# Substitutions in a minibinder against a putative thioredoxin domain

The target was a putative thioredoxin domain from Oxymonadida.

Target sequence: MADIGQVLLQAAEVIESEVDKRLEELNEVDDFEALRAQRLAQLKKKQENRMKWLHEGHGKINEVVEEKDFFNETRGVERCIVHFHRPQSKYSDLLGQHLQKLAELHIETKFVRINAEKSPFLCTRLGVTIIPTLSLIEKGKVAGKIEGLEAFGGEKLTTHSVEKVFATFKMVDDIQTEGPGEDELD

Starting binder, 64 residues: GKELSEEEIREDVEELAEFFEDEDDDDKKIEYFVFFFDLIFDIDEDELEELRRRFRRFLKRRKR

This is the structural model for those sequences.
Amino acid sequence: MADIGQVLLQAAEVIESEVDKRLEELNEVDDFEALRAQRLAQLKKKQENRMKWLHEGHGKINEVVEEKDFFNETRGVERCIVHFHRPQSKYSDLLGQHLQKLAELHIETKFVRINAEKSPFLCTRLGVTIIPTLSLIEKGKVAGKIEGLEAFGGEKLTTHSVEKVFATFKMVDDIQTEGPGEDELD
Amino acid sequence: GKELSEEEIREDVEELAEFFEDEDDDDKKIEYFVFFFDLIFDIDEDELEELRRRFRRFLKRRKR
Repeated sequence: MADIGQVLLQAAEVIESEVDKRLEELNEVDDFEALRAQRLAQLKKKQENRMKWLHEGHGKINEVVEEKDFFNETRGVERCIVHFHRPQSKYSDLLGQHLQKLAELHIETKFVRINAEKSPFLCTRLGVTIIPTLSLIEKGKVAGKIEGLEAFGGEKLTTHSVEKVFATFKMVDDIQTEGPGEDELD
Repeated sequence: GKELSEEEIREDVEELAEFFEDEDDDDKKIEYFVFFFDLIFDIDEDELEELRRRFRRFLKRRKR
């Protein structure tokens, strides 16, 4: 019996080749219009993704009040950063301020925070013993865990230093903040 | 990581079941349980399917 998948792939390649020939015959004016159409489709897709993410709670810090709500906030999310914090913790508050800015800059990533004092089940099973702790979740699996502030530069952390760590874990798409040296080049 | 014993897994499932007692849809509960265990242990697809079967059985017994 013939491999239907292979036949379809071969047919798609023939069709694609015929399209390419016709585009070449239309010359450079049509090349500009094709490029414009491609960019418009890309912008439309970006807007559709943006709307979807905003509807799902991206763009802000999503607070989990009860432990069971953790499952609703994180299940099905492609990239999620979970901040285990403690009220009246100076280090949790410091990190949280930078996370607020990054949540607004990186709507492709969902930011969640949960009070560790009210989440003993999650803390025990996720191995959260140091506050603050960030759990980096990609497609429903732990991609990383960052304890304390040392990875960000300690108390001298900046939004940029936190962003760089997230970019290293591929939890955000692109660096959007400037480092101290970049400001001096202006 | 360290594998949990069957008793530890049962205790976790019982606690998860209490979290979701207000949820009447057993399939939704099972997906929460599977999500949690996959998150913790990075379980492969064959093991996930077996876990779904065991969780469904657990939920049926609990309703007695």

The target site comprised helical residues E67, K68, F70, F71, N72, T74, F121, L122, R125 and L126, strand residues I137, K141 and V142, and loop residues R75 and G140. The binder faced it with helices 1 and 2. Below, positions up to 64 belong to the binder and higher ones to the target.

All structures and outcomes were computed, not measured. Each design was built on and compared with the template, the best sequence up to that point.

## Design 1: F35W

Relative to the template, F35W weakened the predicted association with the target. In helix 2, F35 had packed against target F71, T74 and R75. Tryptophan offers a larger aromatic face, but the complex could not be modelled reliably, leaving the cause unclear. The substitution was dropped.

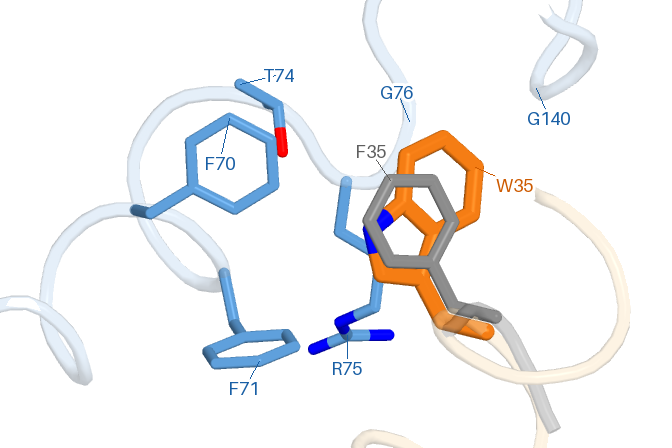
F35W near target F71, T74 and R75, with the old side chain gray, the new one orange and target residues blue. Only one of the repeated predictions is pictured each time, with dashes for its possible hydrogen bonds; a bond that most other predictions lack is treated as absent in the text.

## Design 2: E23I and D38Y

E23I with D38Y was predicted to weaken binding, and neither was kept. Loop residue E23 had no consistent target contact, whereas D38 in helix 2 formed a salt bridge with target K141. Losing that charge may have mattered, although the binder's placement was uncertain.

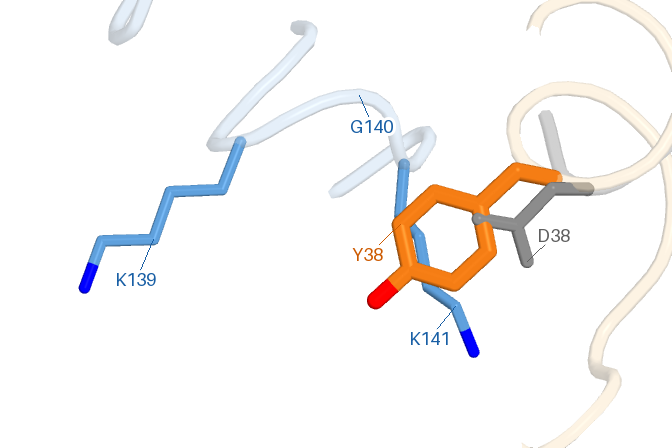
D38Y beside target K139, G140 and K141.

## Design 3: I40A

It seemed that I40A left predicted affinity lower. I40 in helix 2 had rested against target R125, while alanine only grazed R125 and L126. New packing between D38 and target K141 apparently did not compensate in this background, and the template stood.

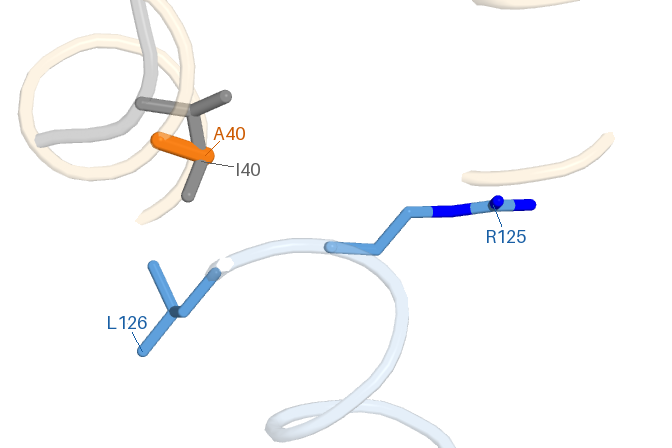
I40A beside target R125 and L126.

## Design 4: K28L, Y32N and F35W

Together, K28L, Y32N and F35W weakened the modelled association and were discarded. All lay in helix 2, where K28 made no steady target contact. Y32 had packed on target F71 and R75 and hydrogen-bonded to N72, a combination that the short asparagine would struggle to reproduce. No dependable complex emerged to test this.

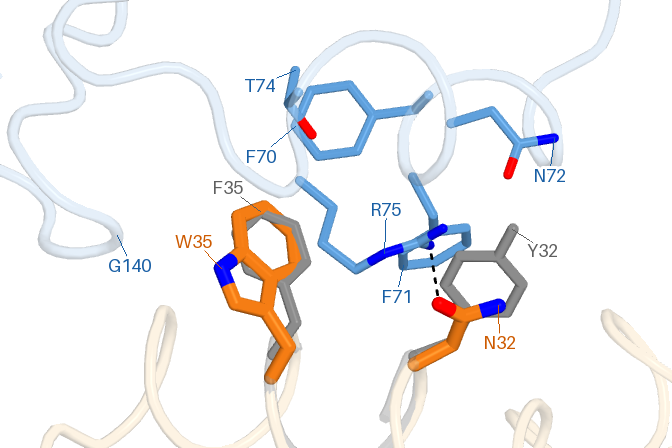
F35W and Y32N near target F71, N72, T74 and R75.

## Design 5: L39M

L39M was predicted to weaken binding and was not retained. From helix 2, L39 had reached target F70, L126, I137, K141 and V142, a largely hydrophobic patch. Methionine is also nonpolar, though longer and more flexible; its position was too uncertain to explain the loss.

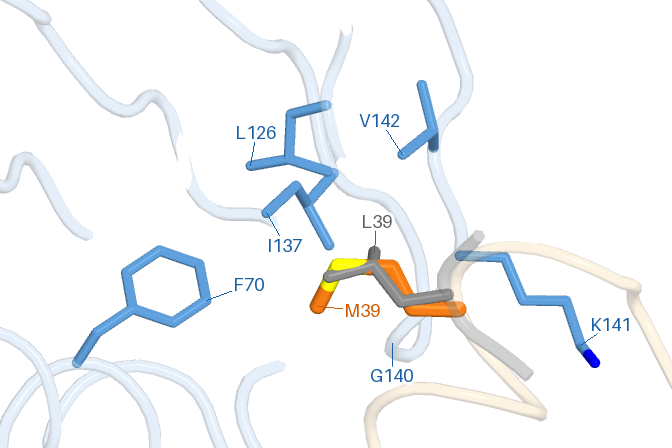
L39M among target F70, L126, I137, K141 and V142.

## Design 6: I30T, F35Y and I40T

I30T, F35Y and I40T appeared to leave computed affinity lower, so the template was unchanged. Each added a hydroxyl to helix 2. I30 had no regular target contact, but F35 and I40 packed against the target, where added polarity may have been costly. The complex was not confidently modelled.

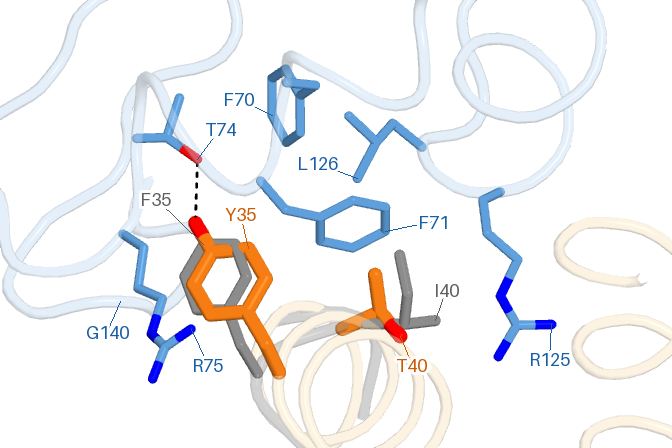
F35Y and I40T near target F71, T74, R75 and R125.

## Design 7: F35W, F41Y and I43Y

Relative to the template, F35W, F41Y and I43Y strengthened the predicted association, and all were carried forward. W35 kept the phenylalanine's contacts and added target F70. Position 41 in helix 2 still lacked a steady contact, and loop position 43 still only brushed K141. Elsewhere, F36 gained packing on target L122, and D42 on K141. Because F35W alone had fared worse, the gain apparently required one or both tyrosines, for reasons their contacts did not reveal.

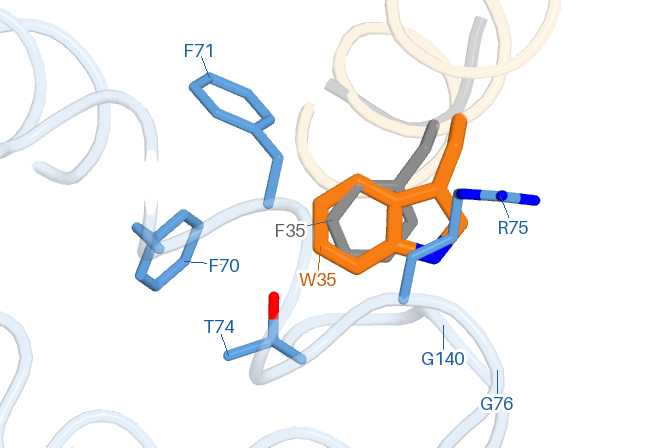
F35W against target F70, F71, T74 and R75.

## Design 8: E15A and L39M

E15A with L39M was predicted to improve binding, and this design became the template. In helix 1, A15 packed on target F121 as E15 had, without placing a charge beside the ring. M39 kept contact with F70, I137 and K141, added G140, and replaced packing on V142 with a backbone-to-backbone hydrogen bond. I40 also reached target L126. Given its earlier result alone, L39M probably depended on E15A or the inherited substitutions.

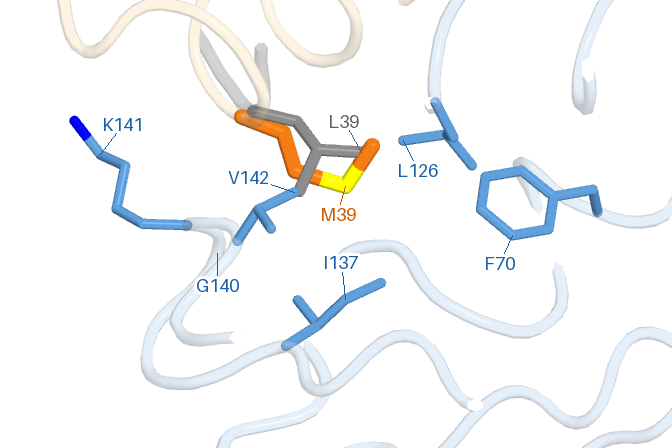
L39M among target F70, I137, G140, K141 and V142.

## Design 9: D12S, F19H and W35S

It seemed that D12S, F19H and W35S left predicted affinity lower; none was kept. In helix 1, S12 lost the aspartate's salt bridge to target R125, and H19 touched only K68, whereas F19 had also covered E67, F71 and F121. S35 retained only F71. L16 and F20 lost target F71, and Y32 its hydrogen bond to N72. The smaller, polar replacements for the aromatic residues probably covered the surface poorly, but individual effects could not be separated.

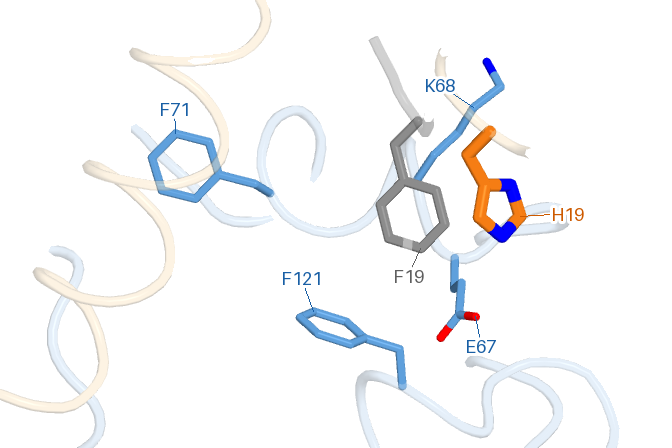
F19H near target E67, K68, F71 and F121.

## Design 10: F36Y

F36Y greatly weakened the modelled association and was rejected. F36, in helix 2, had contacted target F70, F71, F121, L122 and R125; tyrosine kept only F71 and F121. Y32 lost packing on F71, W35 on F70 and I40 on R125, despite a new salt bridge from E31 to target R75. The hydroxyl probably fitted poorly in this nonpolar hollow and displaced its neighbours.

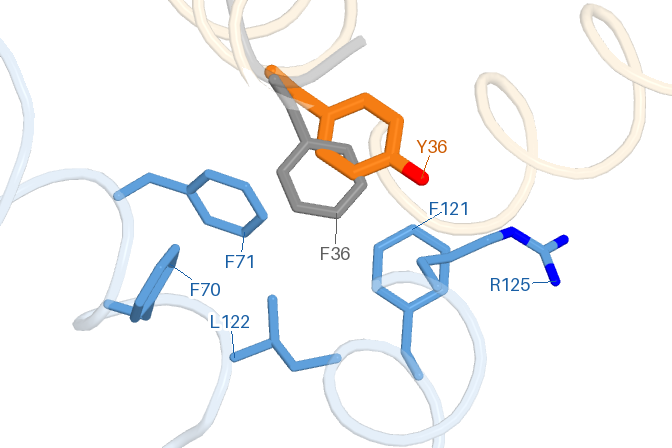
F36Y among target F70, F71, F121, L122 and R125.

## Design 11: L16I, Y32F and M39V

L16I, Y32F and M39V were predicted to weaken binding sharply and were not adopted. L16 in helix 1 had packed on target F71 and F121. Isoleucine and valine branch near the backbone and suit helices less well, and F32 lacked the hydroxyl to bond with target N72. Without a reliable complex, these explanations remained tentative.

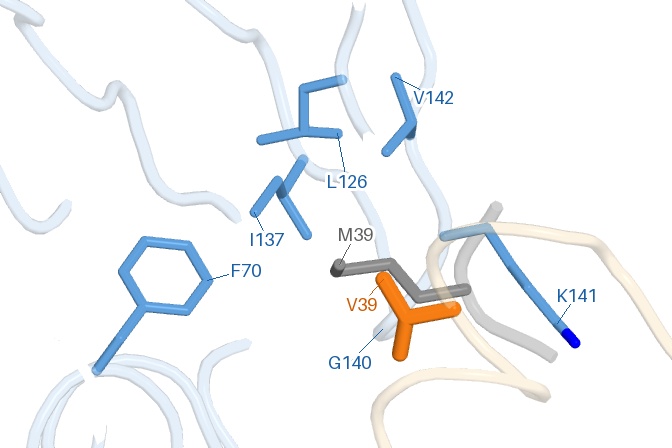
M39V near target F70, I137, G140, K141 and V142.

## Design 12: F19P

F19P appeared to leave computed affinity much lower and was discarded. It removed the ring lying against target E67, K68, F71 and F121. Proline also lacks a backbone amide hydrogen and may have distorted helix 1, though the binder could not be placed with confidence.

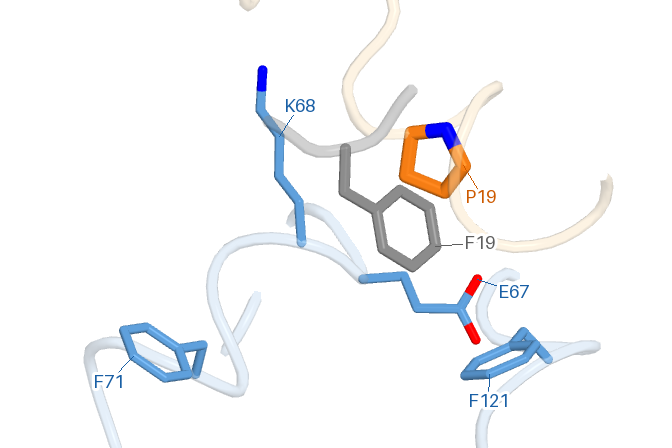
F19P near target E67, K68, F71 and F121.

## Design 13: F19I

Relative to the template, F19I strengthened the predicted association and was retained. I19 gave up target F71 but kept E67, K68 and F121. F20 gained packing on K68, and loop residue D22 formed a salt bridge with it. A compact hydrophobic side chain may have let this region settle closer, without histidine's polarity or proline's backbone constraint.

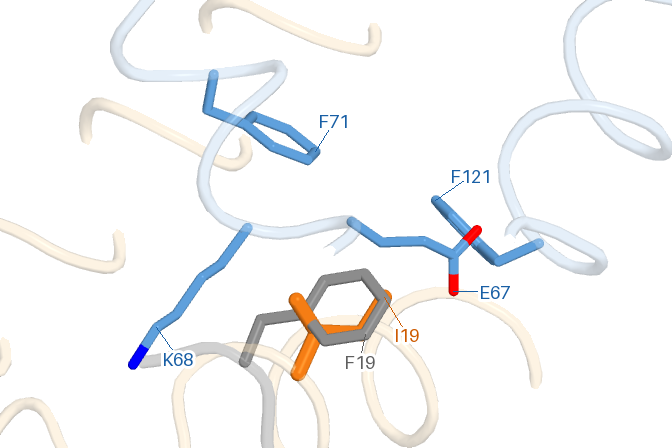
F19I near target E67, K68, F71 and F121.

## Design 14: L16V, F20Y and I40Y

L16V, F20Y and I40Y were predicted to weaken binding severely, leaving the template in place. L16 and F20 in helix 1 had both packed on target F71, and I40 on R125 and L126. Valine shortened one contacting side chain while the tyrosines added bulk and polarity. No trustworthy arrangement was obtained to show which mattered.

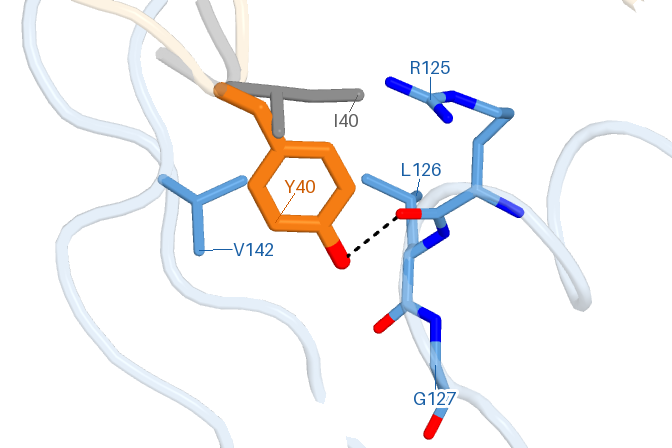
I40Y near target R125, L126 and V142.

## Design 15: I40A

It seemed that I40A now left predicted affinity higher, and it was kept. A40 only skimmed target L126 and V142, but F36 and M39 gained packing on L126, and F37 on F121. D12 lost packing on R125 while keeping its salt bridge. Removing bulk may have let helix 2 sit closer in this background, a benefit not seen in the starting binder.

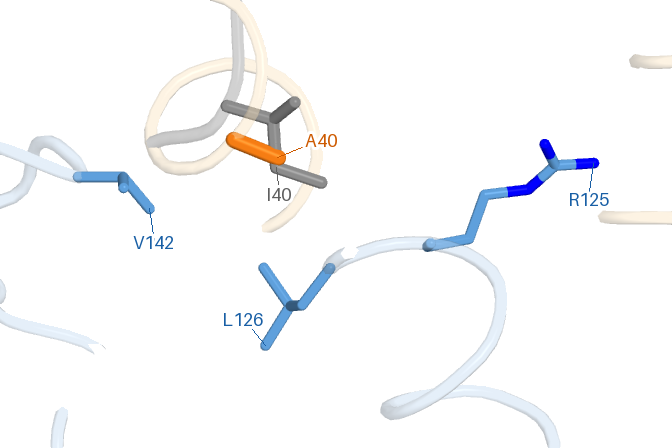
I40A beside target R125, L126 and V142.

## Final design

Design 15 was the best overall, combining E15A, F19I, F35W, L39M, I40A, F41Y and I43Y. Its interface was modelled confidently, and its predicted binding far exceeded that of the starting binder.

Final sequence: GKELSEEEIREDVEALAEIFEDEDDDDKKIEYFVWFFDMAYDYDEDELEELRRRFRRFLKRRKR

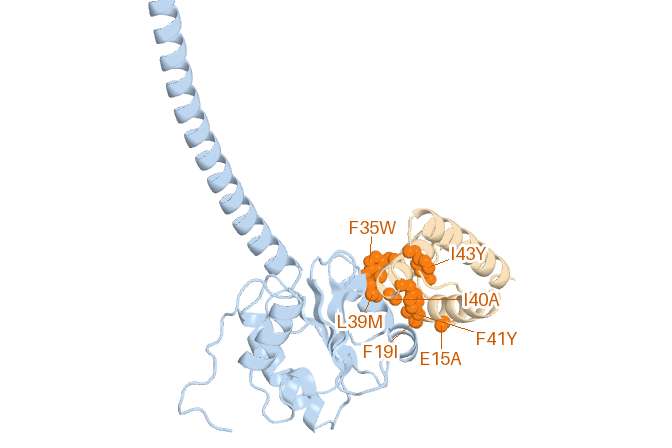
The final complex, with the target pale blue, the binder pale orange and substituted side chains as orange spheres.

## What the predictions favored

The predictions favored nonpolar coverage of target F70, F71, F121 and L126. Binder F36 was central, supported by L16, F20, a compact isoleucine at 19 and aromatics at 32, 35 and 37. M39 reached the target strand around V142. Polar contacts bordered this core: D12 paired with target R125, D22 with K68, and D38 and D42 with K141, while Y32 hydrogen-bonded to N72 and Y41 to the R125 backbone.

The clearest changes to avoid were tyrosine at 36 and proline at 19. Small polar residues at 32 or 35, and isoleucine or valine at 16, appeared only in unfavorable combinations. W35, M39 and A40 each fared worse alone in the starting binder and were favored only alongside other substitutions, so they are best treated as parts of a set.